# Mutating a nanobody against a bacterial SCP2 domain-containing protein

The target is a bacterial SCP2 domain-containing protein: METHMSDINECLKAANDFKDKMNDNLKVRKLLKRWNPLIHFDTRDSDIKLSFGMSGGMAVSVESGHVGNAELTVTFPTAKDLVDMFYGKLDPTPMYLSGDILVKGHQADVIKLDAITMIIWPEK

The starting nanobody, numbered sequentially rather than by an antibody scheme, is: QVQLQESGGGLVQAGGSLRLSCAASGNLDGVLYTGWYRQAPGKEREFVAGITLRATFYADSVKGRFTISRDNAKNTVYLQMNSLKPEDTAVYYCAALDLEEDTWYWGQGTQVTVSS

Folding the sequences together gives this model.
């Protein structure tokens, strides 16, 4: 059974699927045109780290590891939770408010991330 | 710009109910989150309840007693507050985040006082 390396590959696949889906959406581009973060994602239960770069309401990079300097870091309890967020099965705002997701950054940034999930997966 | 107008606060006995309203006006195109917050005397403002396009969610202290809802035709978000306790006494604020402007908008607040 492959546990840890399989988890990083699943997270990278989910992040790239999220990138492709959001980049195909004009509403995301319009609403988030002024939001240009580098986002560091990681997990508490494993050594998963990835970097998600955005510019002009578009995702422009997905990379393994914490690259560059990010003002926004979002830490999920598990790799499954991170994958579920990218596929719209988990809403990050409620988890942040409960303390299950840890955020270095602003509440508004979590809400913006949640908005992308809501727009690209409207029925989940 | 977004304007928020709260109403429905007042004095109520413990065990009673109140319904707060937050009427929103202006350009709401970028507003995908509305929340209720409260500030009791001598305390920091705290989250009470929130609503997005897909979900409602609550602070642990109010779960099962408070219900947030939205009437999109009226651009109004409600907070139904049941089984009120003296600990719920606070000024209640509604807030909306305009994603496009990256700006929070707040109402003026409405006082809720629960007597024992």
């Amino acid at each position: 059974m492959e546990t840890h390396m399989s988890d990083i590959n699943e997270c990278l696949k989910a992040a790239n699927d999220f990138k492709d889906k959001m980049n195909d959406n004009l509403k995301v581009r319009k609403l988030l045109k002024r939001w240009n973060p580098l986002i560091h994602f990681d997990t508490r239960d494993s050594d998963i780290k990835l970097s998600f770069g955005m510019s002009g309401g578009m995702a422009v990079s997905v990379e393994s590891g914490h690259v560059g300097n990010a003002e926004l870091t979002v830490t999920f309890p598990t790799a499954k939770d991170l994958v579920d967020m990218f596929y719209g099965k988990l809403d990050p705002t409620p988890m942040y408010l409960s303390g299950d997701i840890l955020v270095k950054g602003h509440q508004a940034d979590v809400i913006k991330l949640d908005a992308i999930t809501m727009i690209i997966w409207p029925e989940k | 710009q977004v304007q928020l107008q709260e109403s429905g606060g007042g004095l109520v006995q413990a065990g009673g109910s109140l319904r707060l309203s937050c009427a929103a006006s202006g350009n709401l195109d970028g507003v995908l989150y509305t929340g209720w917050y409260r500030q009791a005397p001598g305390k920091e403002r705290e989250f009470v309840a929130g609503i997005t396009l897909r979900a409602t969610f609550y602070a642990d202290s109010v779960k099962g007693r408070f219900t947030i809802s939205r009437d999109n035709a009226k651009n109004t978000v409600y907070l139904q507050m049941n089984s009120l306790k003296p600990e719920d006494t606070a000024v209640y604020y509604c807030a909306a985040l305009d994603l496009e402007e990256d700006t929070w908008y707040w109402g003026q607040g409405t006082q809720v006082t629960v007597s024992s």

All structures and binding effects described here come from prediction, not from measurement.

## 1. Positions 30, 32, 33 and 97

The first variant changes the nanobody's glycine 30 to serine, leucine 32 to tyrosine and tyrosine 33 to tryptophan in CDR1, and leucine 97 to phenylalanine in CDR3. The modelled interface improves, and this becomes the parent, the design on which new mutations are made.

Tyr32 keeps leucine's contacts with target Ala115 and Ile119, adding Leu31 and a hydrogen bond to Lys27. Trp33 reaches target Thr93 as well as Ile111, while Phe97 adds Lys112 to Ala108 and Ile111. Ser30, like glycine, only grazes target Leu31. Larger aromatics plausibly cover this mostly nonpolar helical surface better, but no single mutation can be credited.

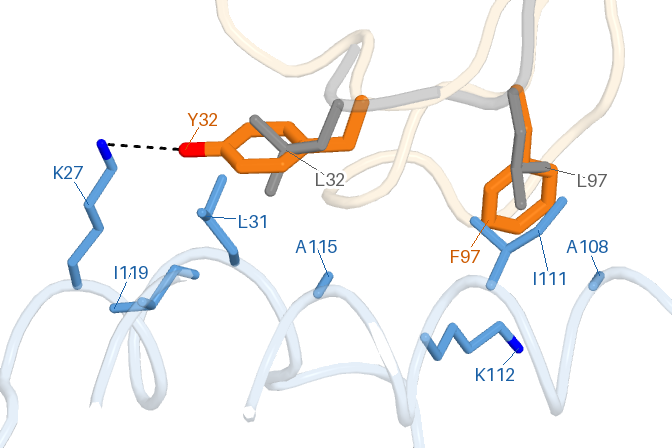
Leucine 32 to tyrosine and leucine 97 to phenylalanine, with old side chains gray, new ones orange, and target residues including Lys27, Ile111 and Ala115 blue. Here and below, any dashes link polar atoms that lie close in one sampled model; the text follows the consensus of the predictions, so the two can differ.

## 2. Position 32

Mutating tyrosine 32 to valine in CDR1 is predicted to be tolerated, and the parent stays. Valine gives up the hydrogen bond to target Lys27 and the packing against Leu31, Ala115 and Ile119, merely brushing Ile111. Those tyrosine contacts therefore seem dispensable.

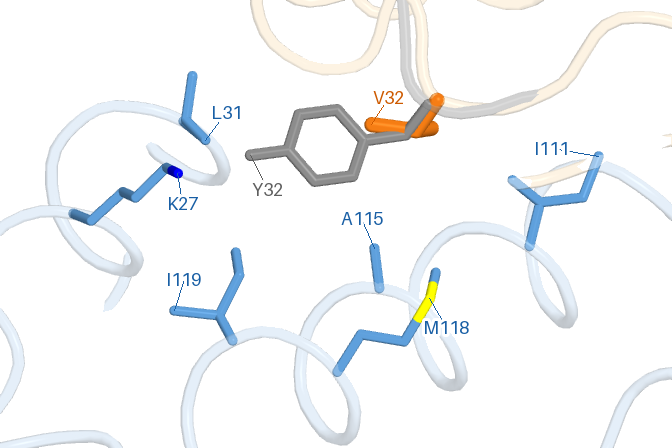
Tyrosine 32 to valine, with target Lys27, Leu31, Ile111, Ala115 and Ile119.

## 3. Position 102

Aspartate 102 to glutamate, in CDR3, is predicted to destabilize the complex greatly and is dropped. Either acid forms a salt bridge with target Lys112, but glutamate also lies against Arg34 and Trp35 and hydrogen-bonds to the Trp35 backbone. These added contacts do not explain the loss.

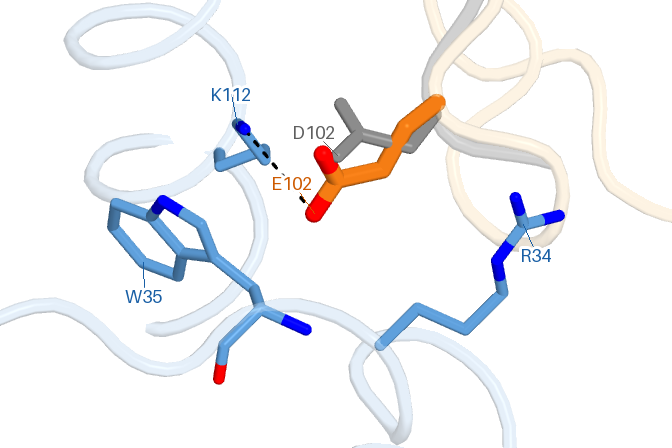
Aspartate 102 to glutamate, with target Arg34, Trp35 and Lys112.

## 4. Position 53

In CDR2, leucine 53 to proline brings a predicted gain and is carried forward. Leucine scarcely reaches target Met118 in the parent, whereas proline rests against it. The nanobody's Arg54 gains packing with target Asp91 and a hydrogen bond to the Asp114 backbone, and its Tyr32 also meets Asp114. Proline restricts the backbone, so it may hold the loop in a shape that suits its neighbors.

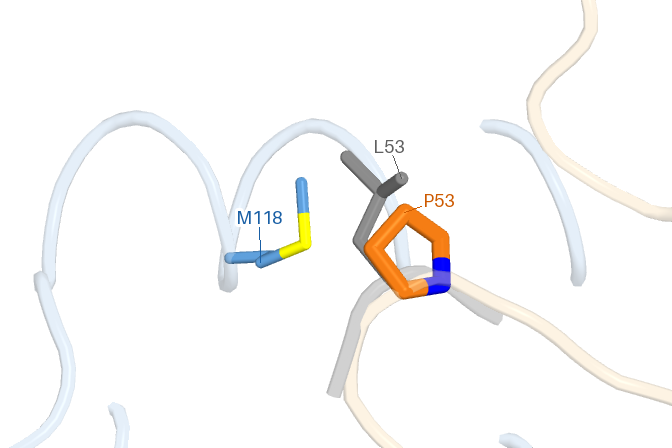
Leucine 53 to proline, beside target Met118.

## 5. Position 57

Phenylalanine 57 to tyrosine, also in CDR2, is favored by the calculation and joins the parent. The ring still lies against target Thr93, Pro94 and Leu97, and now contacts and hydrogen-bonds to Asp91. The added hydroxyl probably helps by finding a polar partner at the edge of a largely nonpolar patch while preserving the ring's fit.

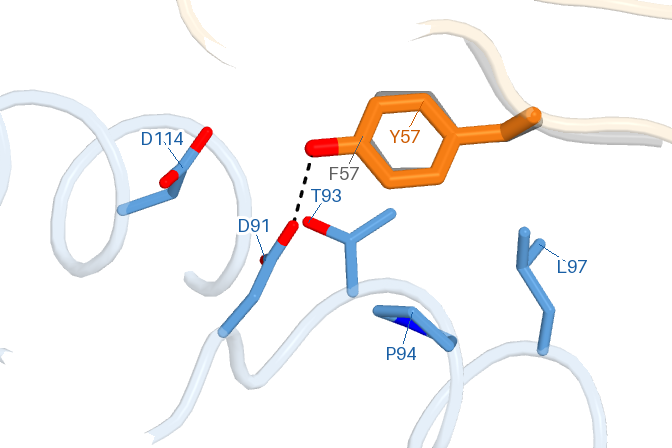
Phenylalanine 57 to tyrosine, with target Asp91, Thr93, Pro94 and Leu97.

## 6. Position 32

Changing tyrosine 32 to tryptophan makes little predicted difference, so tyrosine remains. In the current parent, this CDR1 residue hydrogen-bonds to target Asp114 and sits against Asp114, Ala115 and Met118. Tryptophan keeps a hydrogen bond to Asp114 and touches Ile111, Ala115 and Met118, apparently an even exchange.

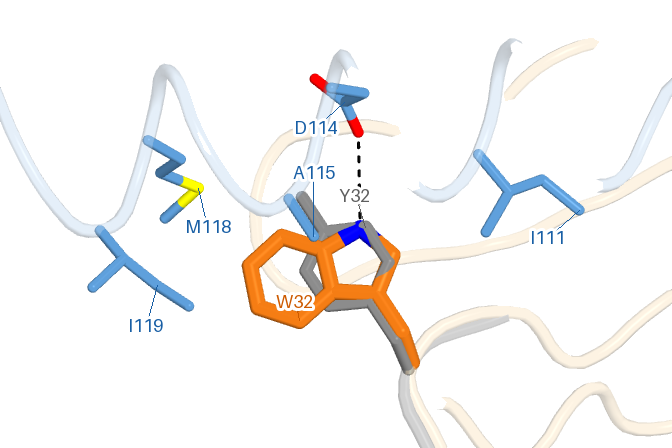
Tyrosine 32 to tryptophan, with target Ile111, Asp114, Ala115 and Met118.

## 7. Position 101

Glutamate 101 to tyrosine, in CDR3, is neutral in the calculation and is not adopted. Glutamate only skims target Arg34, while tyrosine settles against it. Aromatic rings often pair well with arginine, but this contact seems to add little.

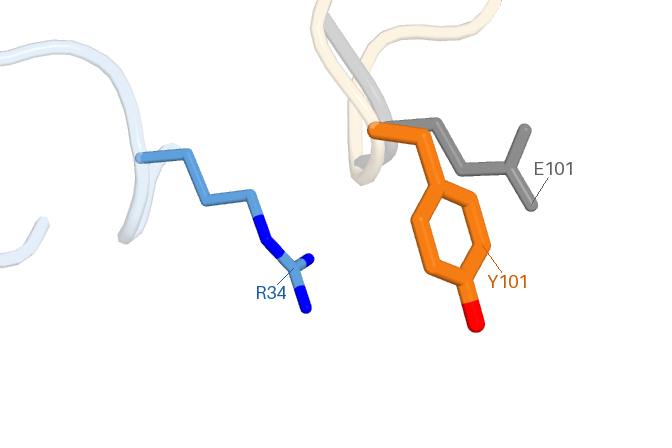
Glutamate 101 to tyrosine, beside target Arg34.

## 8. Position 97

With phenylalanine 97 to tryptophan in CDR3, the modelled interface deteriorates sharply, and phenylalanine stays. Both rings contact target Ala108, Ile111 and Lys112. Further along the loop, however, Leu99 loses target Lys112, and Glu100 loses its salt bridge to target Lys30 and its backbone hydrogen bond with Leu31. The bulkier ring may fit only by displacing the surrounding loop.

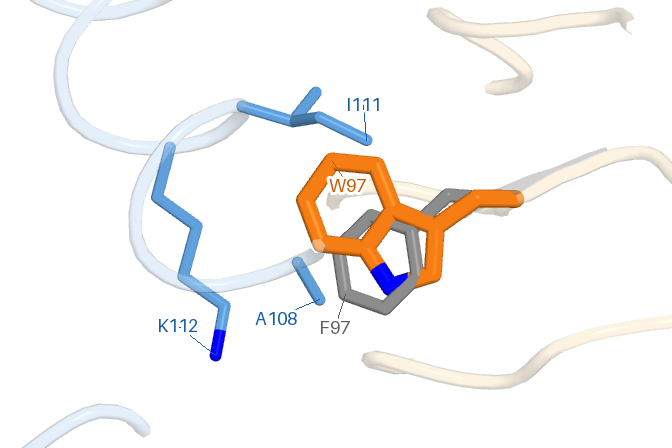
Phenylalanine 97 to tryptophan, with target Ala108, Ile111 and Lys112.

## 9. Position 57

Tyrosine 57 to tryptophan, in CDR2, is predicted to be highly damaging and is discarded. Tryptophan retains target Thr93 and Leu97 but trades Asp91 and Pro94 for Tyr96, Val110 and Asp114. The Asp91 hydrogen bond disappears. Phenylalanine also lacks that bond but still meets Pro94, so a poorer fit of the larger ring may add to the cost.

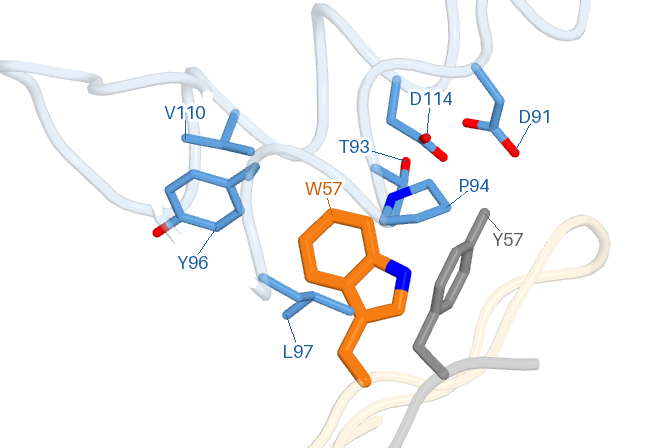
Tyrosine 57 to tryptophan, with target Asp91, Pro94, Tyr96, Val110 and Asp114.

## 10. Position 100

Mutating glutamate 100 to isoleucine in CDR3 is predicted to be tolerated, leaving the parent unchanged. Glutamate forms salt bridges with target Lys30 and Lys33, and its backbone hydrogen-bonds to Leu31 and Arg34. Isoleucine simply leans on Lys30 and Leu31. Salt bridges can be worth little when water competes for the charges, which may be the case here.

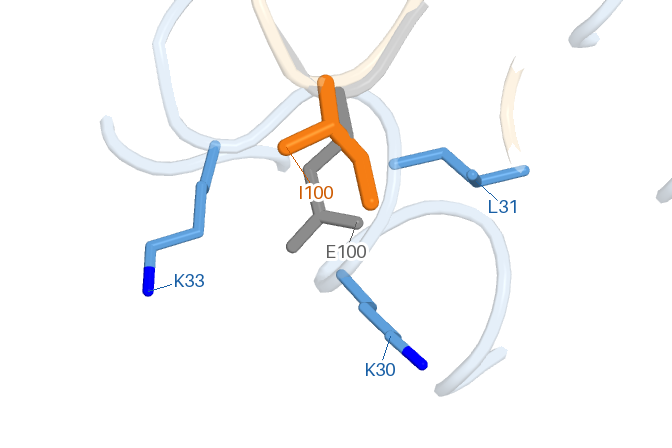
Glutamate 100 to isoleucine, with target Lys30, Leu31 and Lys33.

## 11. Position 100

Glutamate 100 to leucine yields no clear predicted gain or loss, so glutamate stays. Leucine preserves the packing against target Leu31 and Lys33 without the salt bridges or hydrogen bonds. Lysine's long hydrocarbon stem can accommodate a nonpolar neighbor, perhaps offsetting the lost charge pairing.

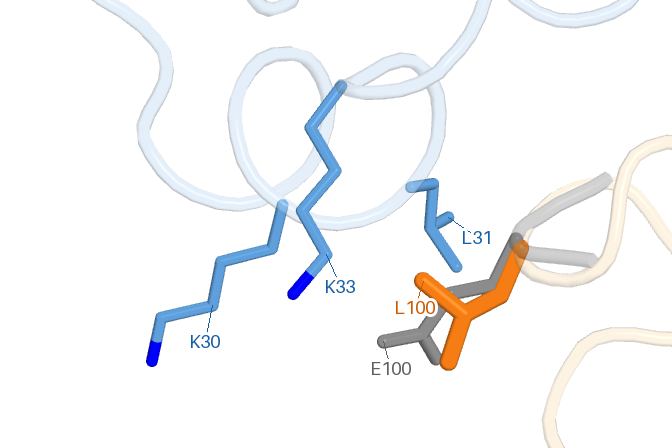
Glutamate 100 to leucine, with target Lys30, Leu31 and Lys33.

## 12. Position 100

After glutamate 100 to methionine, the modelled interface is about as good as before, and the parent is retained. Methionine keeps the packing and backbone hydrogen bond with target Leu31 but forms no salt bridges. Contact with Leu31 is common to every residue tried here, while the charge appears optional.

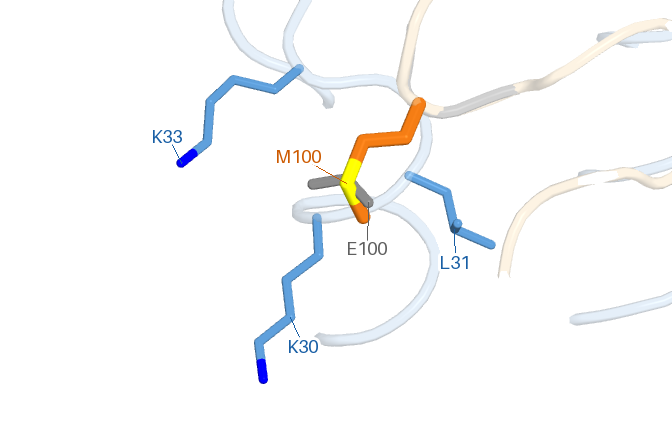
Glutamate 100 to methionine, with target Lys30, Leu31 and Lys33.

## 13. Positions 32, 34, 53 and 57

This variant combines tyrosine 32 to phenylalanine and threonine 34 to methionine in CDR1 with proline 53 to leucine and tyrosine 57 to phenylalanine in CDR2. The result is a large predicted loss, and none is kept.

Without their hydroxyls, nanobody residues 32 and 57 lose their hydrogen bonds to target Asp114 and Asp91, respectively. Leu53 hardly meets target Met118, and neighboring Arg54 loses its salt bridge to Asp114. Residue 34 makes no lasting target contact in either form. Undoing the predicted gains of variants 4 and 5 probably contributes, but the individual effects cannot be separated.

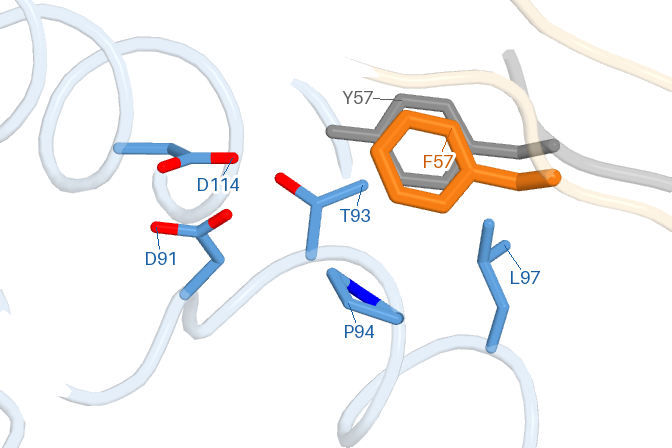
Tyrosine 57 to phenylalanine, with target Asp91, Thr93, Pro94 and Leu97.

## 14. Position 54

Arginine 54 to histidine, in CDR2, is predicted to be tolerated but does not displace the parent. Arginine forms salt bridges with target Asp91 and Asp114, hydrogen-bonds to Thr117 and touches Met118. Histidine keeps only Met118, while nanobody Tyr32 picks up target Ile111. The contacts do not explain why so much can be given up so cheaply.

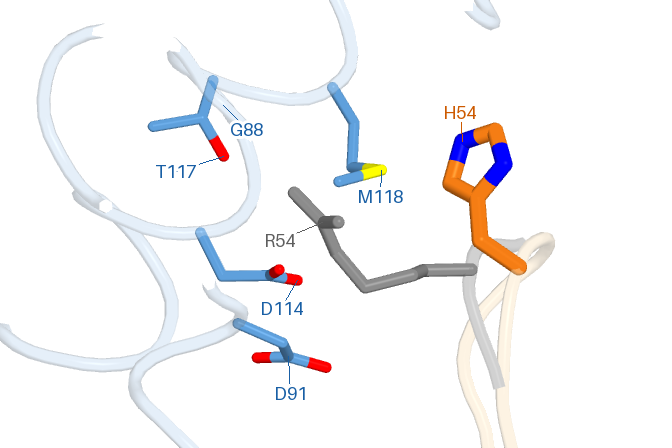
Arginine 54 to histidine, with target Asp91, Asp114, Thr117 and Met118.

## 15. Position 32

In CDR1, tyrosine 32 to proline is disfavored by the calculation and is set aside. Proline loses the hydrogen bond to target Asp114 and the packing around it, only grazing Ile111 and Met118. Valine also makes little contact yet is tolerated in an earlier parent, so proline's backbone constraint is a likelier cause than its small size.

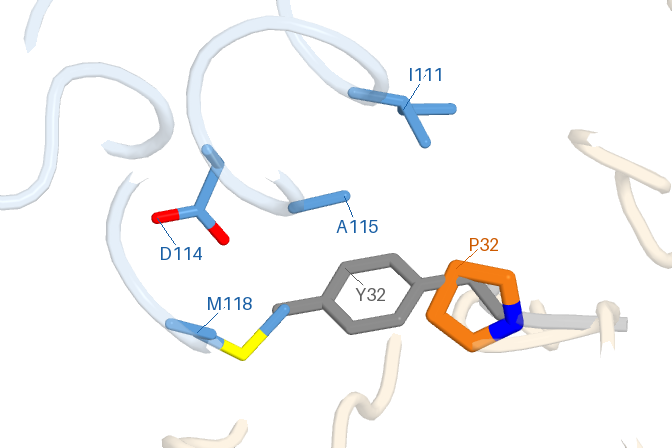
Tyrosine 32 to proline, with target Ile111, Asp114, Ala115 and Met118.

## 16. Position 104

Changing tryptophan 104 to isoleucine in CDR3 is predicted to destabilize the complex severely, so tryptophan stays. Its ring covers target Ala108 and Ile111, whereas isoleucine makes no persistent contact. Other losses include the hydrogen bond from framework Tyr37 to target Gln107. The large ring seems both to cover the helix and to support the surrounding interface.

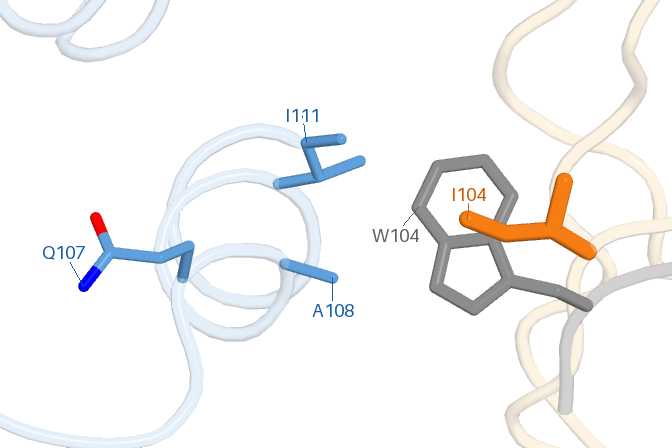
Tryptophan 104 to isoleucine, with target Gln107, Ala108 and Ile111.

## The resulting design and what the target wants

The best design is variant 5, which carries Ser30, Tyr32, Trp33, Pro53, Tyr57 and Phe97. It is predicted to be far better than the starting nanobody, and its interface is modelled with confidence.

Its sequence is: QVQLQESGGGLVQAGGSLRLSCAASGNLDSVYWTGWYRQAPGKEREFVAGITPRATYYADSVKGRFTISRDNAKNTVYLQMNSLKPEDTAVYYCAAFDLEEDTWYWGQGTQVTVSS

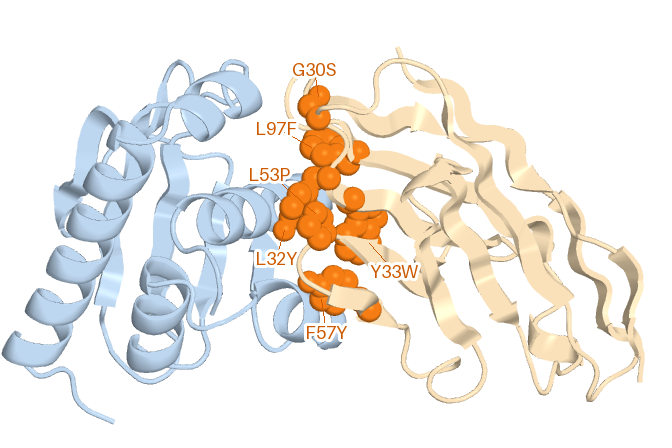
The whole final complex, with the target pale blue, the nanobody pale orange and side chains that differ from the start as orange spheres.

The predictions favor well-fitted aromatic cover of the target helix around Ala108 and Ile111. The nanobody supplies this through Trp104, Phe97 and Trp33, although Trp33 is never tested alone. At target Asp91, Thr93, Pro94 and Leu97, they favor the ring and hydroxyl of nanobody Tyr57. They also favor a rigid Pro53 against target Met118, and the short acid Asp102 opposite target Lys112.

Nanobody positions 32, 54, 100 and 101 look more permissive, even where the model shows salt bridges or hydrogen bonds. The choices to avoid, according to the calculations, are tryptophan at 57 or 97, the longer glutamate at 102, the smaller isoleucine at 104 and proline at 32. On this target, the predictions reward side chains of suitable size and shape more reliably than extra contacts.